Mutations in a minibinder designed against PilT

The target was the twitching motility protein PilT from Eubacteriales, possibly a single domain of it. The site was a largely helical surface in which glycines and hydrophobic residues lay beside several acidic side chains.

Target sequence: MIKIHIGLKGSGKTKKLIEAVNNAVNVENGNVVCITDGNRLIHDIDRKVRMINTEDFNIKNFDMFEGLICGLIAQDYDITHIFIDSVFKSVPNGDMNSIEEFISDLEKLAGAFNVSFTMMVSAEADSAGANVKKYIV

Starting 80-residue binder: MTEKEALQALKAFAKALEPLEKKGVKLEFGENKKGIDYLKLTVKKGKKEKTIKVTTDEVMKDKLKMDIEMHEVIVSVLKN

Predicted complex (target, then binder):
């Protein structure tokens, strides 16, 4: 399952992320991963959550990001949920058009490995194409 | 994608697997006779052993398929 929270700065996405991640780790029967750029969330996120900083992997594009995600799933088959924050900070050349293929690939991974994805996207909701819009909550 | 981007994607995948290098996973980067970069993944547990070699050409052609195939090699050996 894929869920996308879309909104500009100050829309409350960070609080929604923290709340969702901390809830998932307490209710889900598996490991929860949160992927972000930097370490600014570490004080607010439950210590049981596995925090992944894209800077440690030199992530610069969606293909590398997908490789990281697939590697994480491969080394920990107990992962039930991956939260992705700051996607355009990790992929600075990305936009609402190029993210569509990434989201399509995540849908296939979700089905293949029974992993849920929740993504925080800093953009206007009107900029989302159909392939993104169907996942916006 | 370019060959450089394909190699970078393989490197990101491999780096995520570093915790498994002590648990029977071996990761080797190399170049074949045609000069094409590859990642060789060997996974061993007890009597089970599997190897897969993924070239940048294969990643450029179908990256998601290669990611899934590498995952299947790992899980088929380590999970069972």
């Amino acid at each position: 399952m894929i869920k996308i929270h879309i909104g500009l700065k100050g829309s409350g996405k960070t609080k929604k992320l923290i709340e969702a991640v901390n809830n998932a780790v307490n209710v889900e029967n598996g490991n929860v991963v949160c992927i972000t750029d930097g370490n600014r969330l570490i004080h607010d996120i439950d210590r049981k959550v596995r925090m992944i900083n894209t800077e440690d992997f030199n992530i610069k594009n969606f293909d590398m990001f997908e490789g990281l995600i697939c590697g994480l799933i491969a080394q920990d088959y107990d992962i039930t949920h991956i939260f992705i924050d700051s996607v355009f900070k990790s992929v600075p050349n990305g936009d609402m058009n190029s993210i569509e293929e990434f989201i399509s690939d995540l849908e296939k991974l979700a089905g293949a490995f029974n992993v849920s994805f929740t993504m925080m996207v800093s953009a206007e909701a009107d900029s989302a194409g159909a392939n993104v819009k169907k996942y916006i909550v | 994608m370019t060959e450089k981007e394909a190699l970078q994607a393989l490197k990101a995948f491999a780096k995520a697997l570093e915790p498994l290098e002590k648990k029977g996973v071996k990761l080797e980067f190399g170049e074949n006779k045609k000069g094409i970069d590859y990642l060789k993944l060997t996974v061993k547990k007890g009597k089970k052993e599997k190897t897969i070699k993924v070239t940048t050409d294969e990643v450029m052609k179908d990256k998601l398929k290669m990611d899934i195939e590498m995952h299947e090699v790992i899980v088929s050996v380590l999970k069972n």

All structures and changes in binding were computational predictions, and none was confirmed by experiment. The binder met the target mainly through its helices 1 and 3. Each mutant was made from, and compared with, the best design so far, termed the parent. Mutations always refer to the binder.

(1) Model output for K63Y indicated greatly impaired binding. Binder K63, in helix 3, had formed a salt bridge with target E66 and a hydrogen bond to the backbone of target D63. The mutant could not be docked reliably, plausibly because tyrosine offered these acidic residues no positive charge.

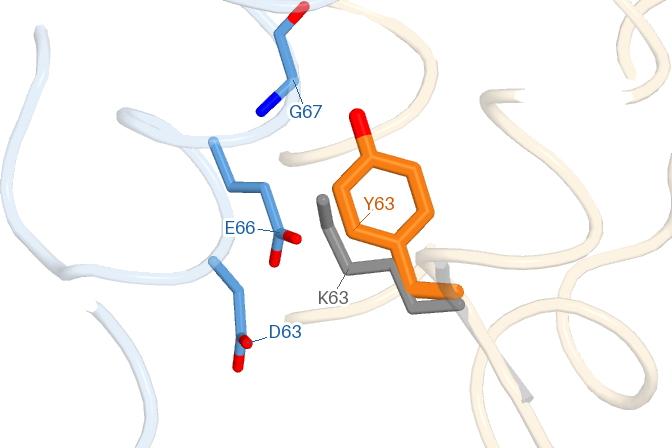
K63Y laid onto the parent's pose by target D63, E66 and G67, with the old side chain gray, the new one orange and target residues blue. Dashes in these pictures mark polar contacts in a single prediction; only those that persist from model to model count as bonds in the text.

(2) Q8T pushed predicted binding downward. Binder Q8, in helix 1, had rested against target M64, which the shorter threonine may have been unable to reach. The mutant's placement was uncertain.

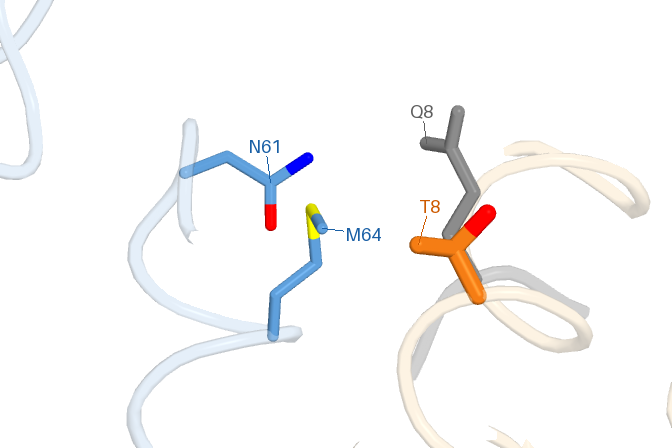
Q8T with target N61 and M64.

(3) Swapping in E5D left a much stronger predicted binder. This helix 1 residue remained near the like-charged target D63, but the shorter aspartate hydrogen-bonded to target N61, and binder K63 gained a salt bridge with target D63. Both contacts may have contributed. The mutant became the parent.

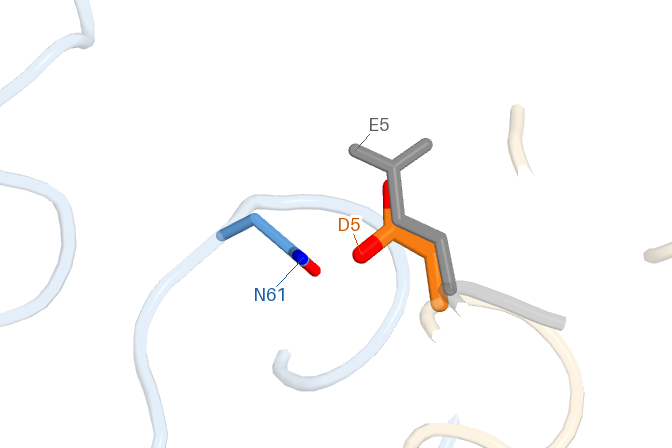
E5D with target N61.

(4) For D5F, K15F, L17Y and H71E together, the model returned much poorer binding. The mutations replaced the side chains bonded to target N61 and the D56 backbone, and those packed against target A74, Q75 and F113. No dependable complex emerged, and no single mutation could be blamed.

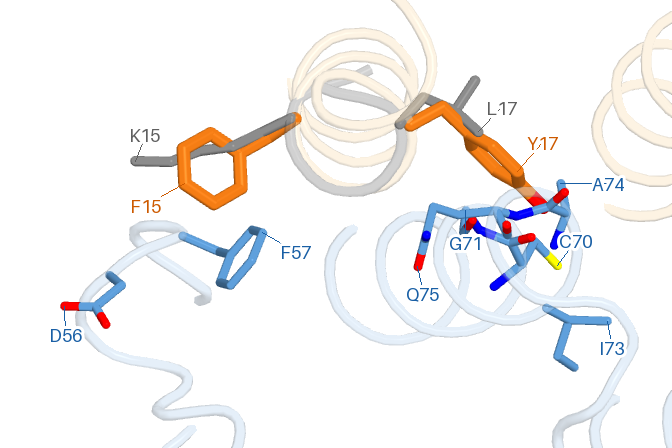
K15F and L17Y laid onto the parent's pose, with target D56, F57, A74 and Q75.

(5) L17Q, P19G, K63R and L64A drove predicted binding sharply down. Binder Q17 traded packing on target A74 and Q75 for a hydrogen bond to the G71 backbone, and binder G19 lost touch with target Q75. Binder R63 bridged target D63 and E66, but not E101 or D105 as the lysine had, while binder A64 no longer reached target L109. The new polar contacts apparently failed to offset these losses.

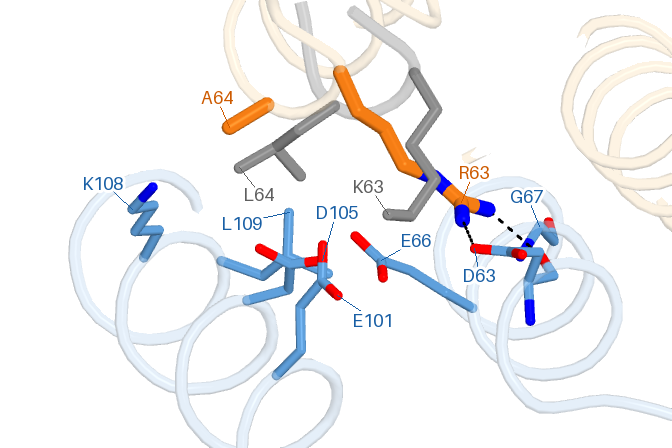
K63R and L64A with target D63, E66, E101, D105, K108 and L109.

(6) Introducing H71Y gave a far weaker predicted binder, with no trustworthy pose. Binder H71, in helix 3, had fitted against target I73, A74 and F113, a space perhaps too tight for tyrosine.

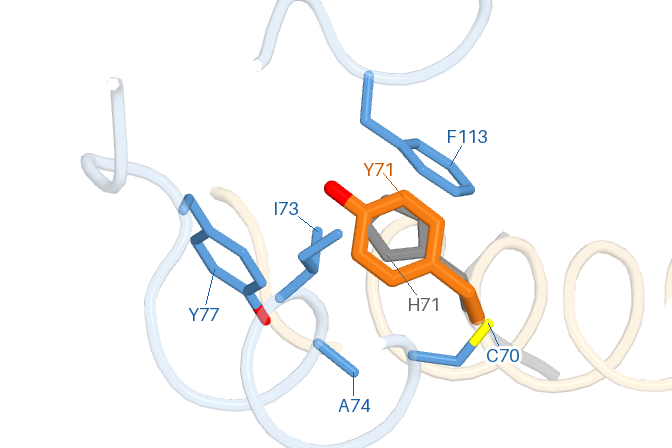
H71Y with target I73, A74 and F113.

(7) The prediction for F13M was severely impaired binding. The ring of binder F13, in helix 1, had covered target G67, C70 and G71, whereas methionine retained only G67. Glycines leave a helix face open and flat, which probably suited a ring better than a flexible chain.

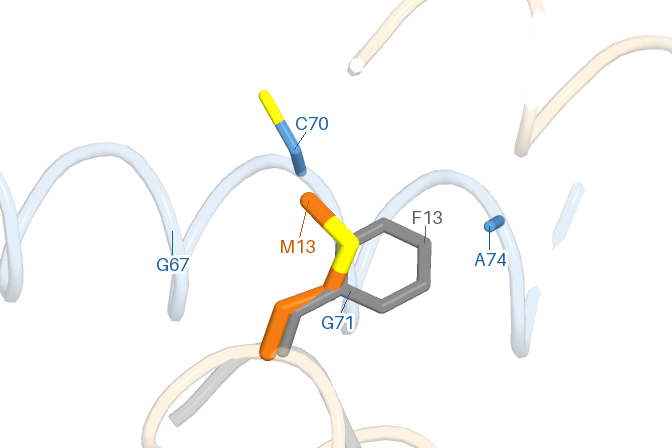
F13M with target G67, C70 and G71.

(8) A12H, K15A, K63M and H71R lowered computed binding steeply, leaving the pose unresolved. The set put a polar ring where alanine had met target M64 and L68, removed the lysines that engaged target D56 and the acidic patch around D63, and replaced the histidine against target F113. Any of these could have been costly.

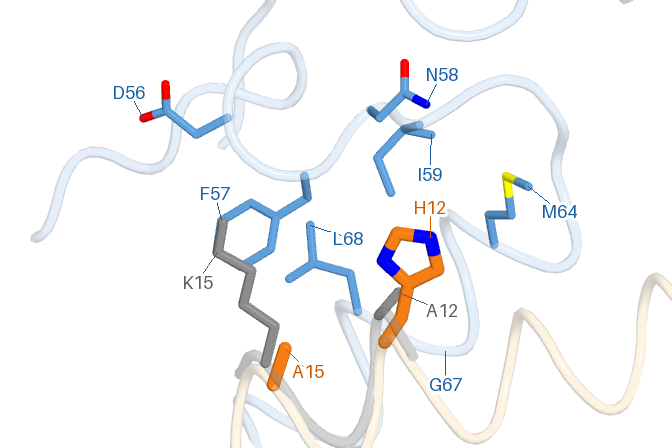
A12H and K15A with target D56, F57, M64 and L68.

(9) With F13I swapped in, the binder was predicted to be much weaker. Like methionine, isoleucine touched target G67 but not C70 or G71, and binder K63 lost its salt bridge with target D63. Hydrophobicity alone seemed insufficient at position 13.

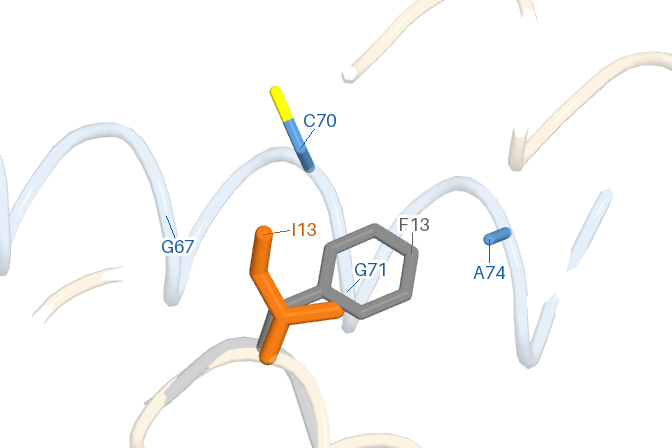
F13I with target G67, C70 and G71.

(10) Modelling A12L, F13L, K15R and I74L indicated a large loss of binding and gave no credible pose. Although each mutation kept its residue's broad chemical class, the set added bulk beside target M64 and L68 and removed the ring over target G67 and G71. The latter fitted the earlier losses at position 13, but was not isolated here.

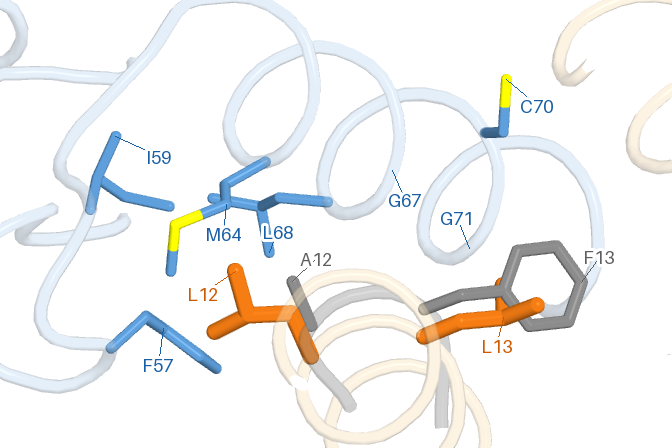
A12L and F13L with target M64, G67, L68, C70 and G71.

(11) F13N, K15W, A16Y and K63G sent predicted binding far lower, and the binder's position was undetermined. The position 13 ring and the position 63 charge both disappeared, while large aromatics replaced the lysine at target F57 and the alanine against target G71 and L72. Lost contacts and crowding were both plausible causes.

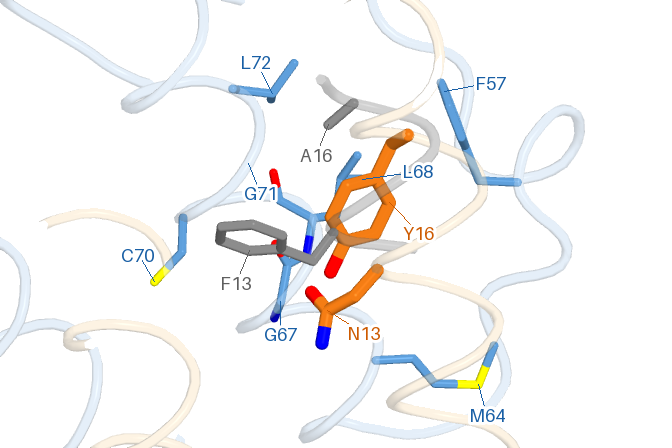
A16Y and F13N with target G67, C70, G71 and L72.

(12) Substituting Q8F, F13Q, A16H and K63H also left a far weaker predicted binder that could not be placed with confidence. The same ring and lysine were lost, and bulkier groups replaced those facing target M64 and G71. Histidine, mostly uncharged at neutral pH, was probably a poor stand-in for lysine.

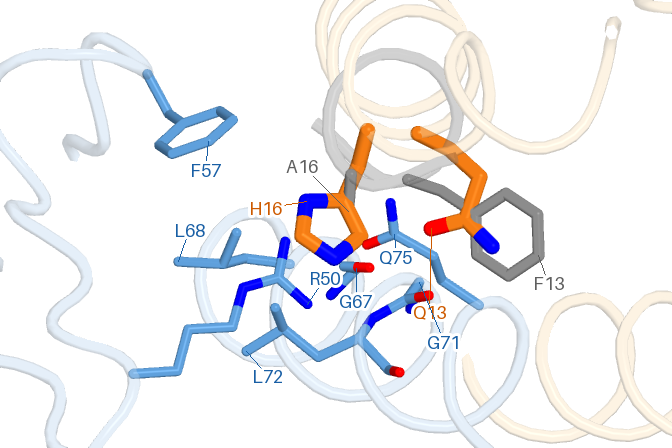
A16H and F13Q with target G67, G71 and L72.

(13) Model output for I74V indicated greatly improved binding. The isoleucine in binder helix 3 had only grazed target A74, whereas the smaller valine packed against it; binder K15 lost its hydrogen bond to the target D56 backbone. A closer fit may have helped, although the contacts hardly explained so large a gain. The mutant became the parent.

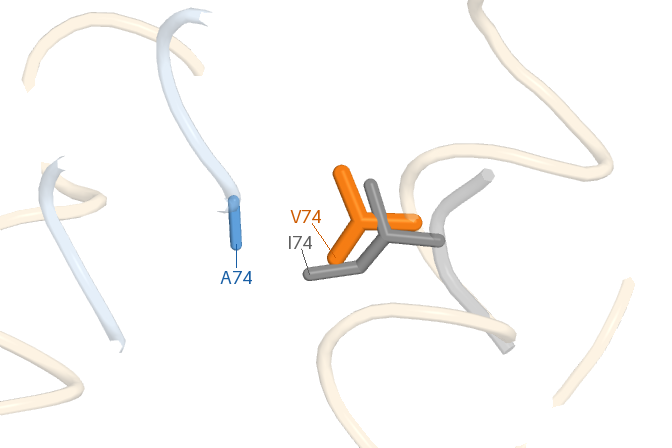
I74V with target A74.

(14) H71Y, tried on the new parent, pushed predicted binding far down. The pose shifted: tyrosine left the histidine's place at target I73, A74 and F113 and merely brushed target F57 and L68. Binder I68 also lost target F113, again suggesting that the larger ring did not fit.

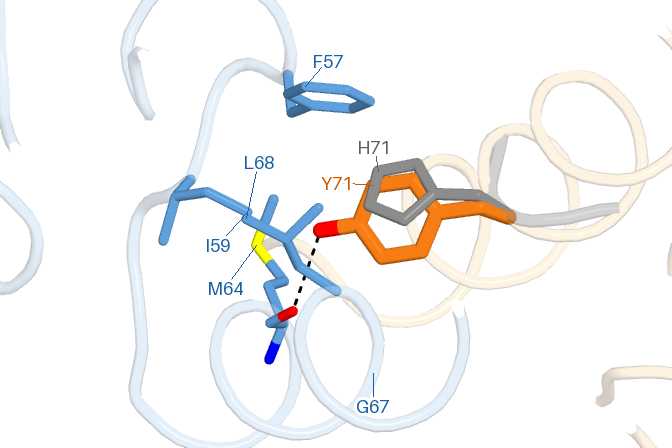
H71Y with target F57 and L68, the old binder laid onto the new pose.

(15) Swapping in A12V, F13Y, K15F and D67S left a stronger predicted binder. Binder V12 kept target M64 and L68 and added F57 and I59, though it lost G67. Binder Y13 preserved the ring over target G67, C70 and G71, and binder F15 lay against target F57. Binder S67 still touched target C70, now without a negative charge on this acidic surface, and binder I68 gained target A112. Fuller hydrophobic packing was a likely reason, but no mutation could be credited alone. All four were carried into the new parent.

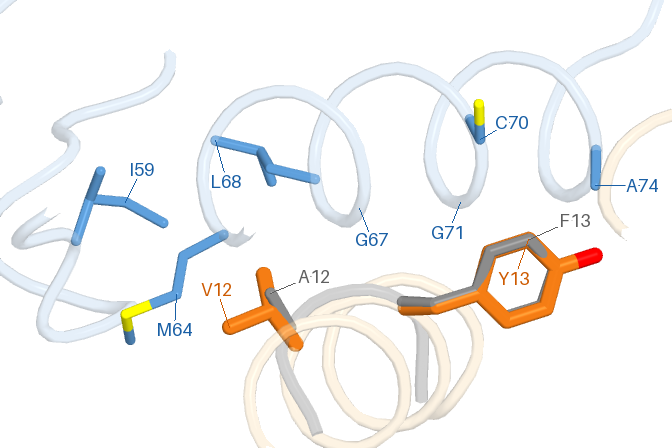
A12V and F13Y with target I59, M64, G67, L68, C70 and G71.

(16) For V12L, F15T, A16V and H71S, the model returned strongly impaired binding. Binder L12 lost target I59 and L68, T15 made no stable contact, and S71 gave up target I73 and A74 while hydrogen-bonding to the C70 backbone. Binder V16 touched more of the target, including L68 and L72, but its neighbour Y13 lost target G67, hinting that added bulk had unseated helix 1.

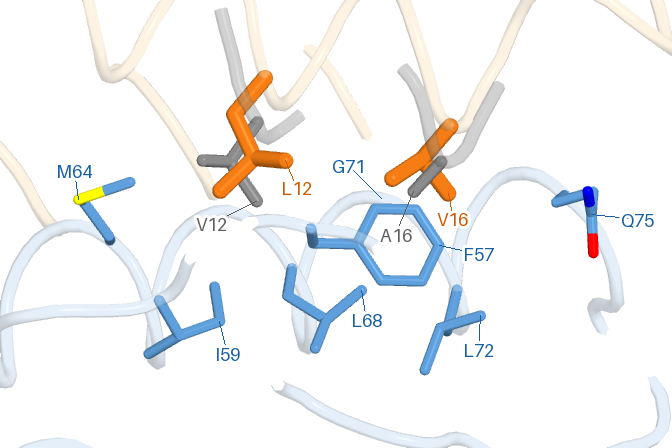
A16V and V12L with target F57, I59, M64, L68, G71 and L72.

(17) Y13N moved predicted binding sharply downward. Asparagine hydrogen-bonded to the backbone of target G67 but no longer covered C70 or G71, and binder H71 lost target I73. One polar bond apparently could not replace an aromatic face.

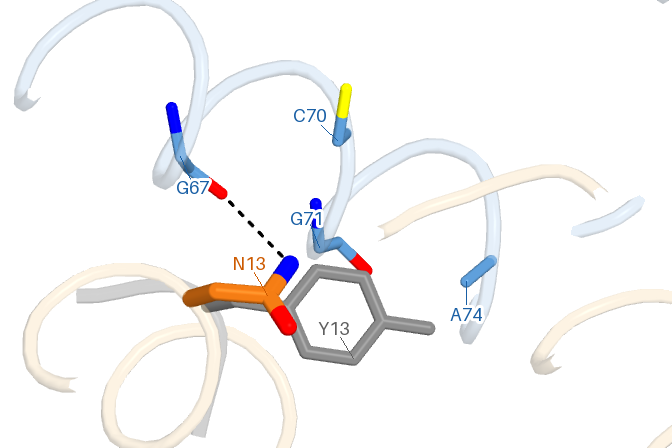
Y13N with target G67, C70 and G71.

(18) Introducing M1Q produced a much weaker predicted binder. The methionine in the binder's N-terminal loop had packed against target D63, which glutamine scarcely reached. This small change in contacts did not account for the size of the loss.

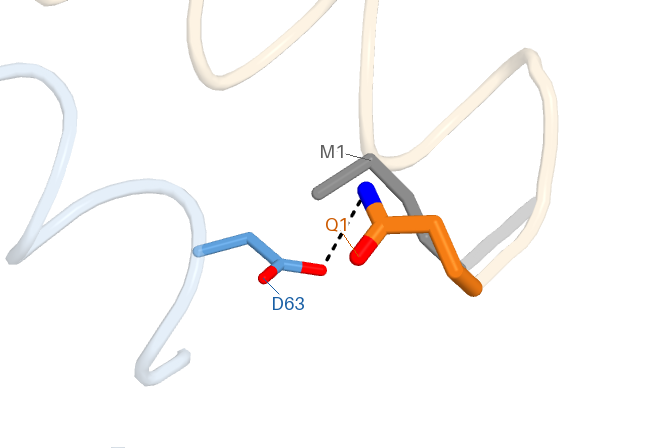
M1Q with target D63.

(19) The prediction for A16W was greatly impaired binding. Alanine had touched only target G71, whereas tryptophan also reached I52, F57, L68, L72 and Q75. However, binder V12 lost target F57 and I59, and binder A9 lost target D63. The large ring seemed to gain its contacts by displacing the rest of helix 1.

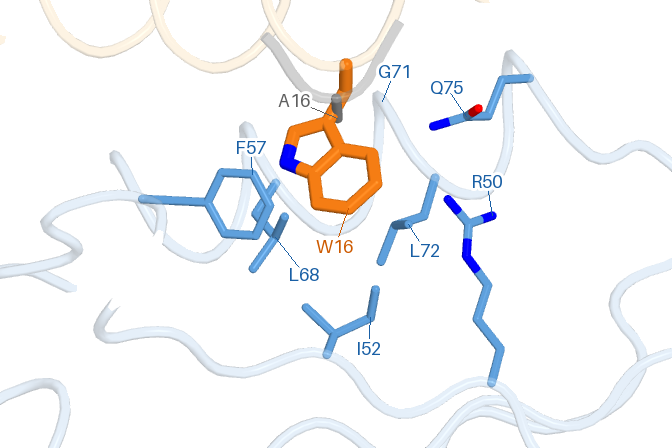
A16W with target I52, F57, L68, G71, L72 and Q75.

The best design was mutant 15, which carried E5D, A12V, F13Y, K15F, D67S and I74V. It was predicted to bind far better than the starting design, and its interface was modelled with confidence.

Final sequence: MTEKDALQALKVYAFALEPLEKKGVKLEFGENKKGIDYLKLTVKKGKKEKTIKVTTDEVMKDKLKMSIEMHEVVVSVLKN

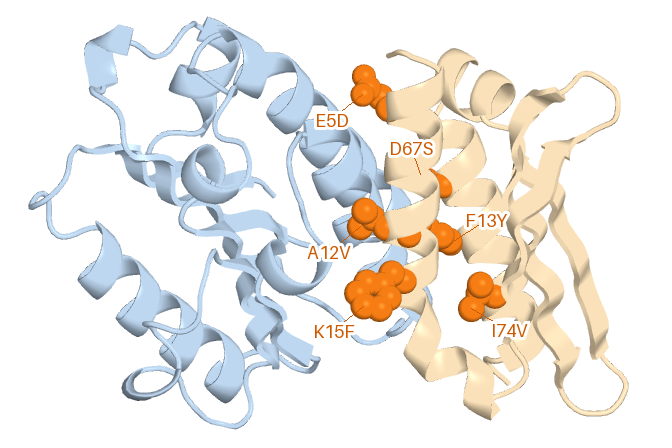
The final complex, with the target pale blue, the binder pale orange and side chains that differ from the start as orange spheres.

On binder helix 1, the predictions favored an aromatic ring at position 13, over target G67, C70 and G71, and a small alanine at 16. Valine at 12 and phenylalanine at 15 suited the hydrophobic patch around target F57, although their support came only from a combined mutant, as did that for serine at 67. Near target D63 and M64, the preferred binder residues were M1, D5 and Q8. On helix 3, the predictions favored lysine at 63 for target D63, E66 and D105, histidine at 71 against target I73, A74 and F113, and valine rather than isoleucine at 74. They argued against non-aromatic residues at 13, loss of the charge at 63, tyrosine at 71, and bulk at 16, even where it added contacts.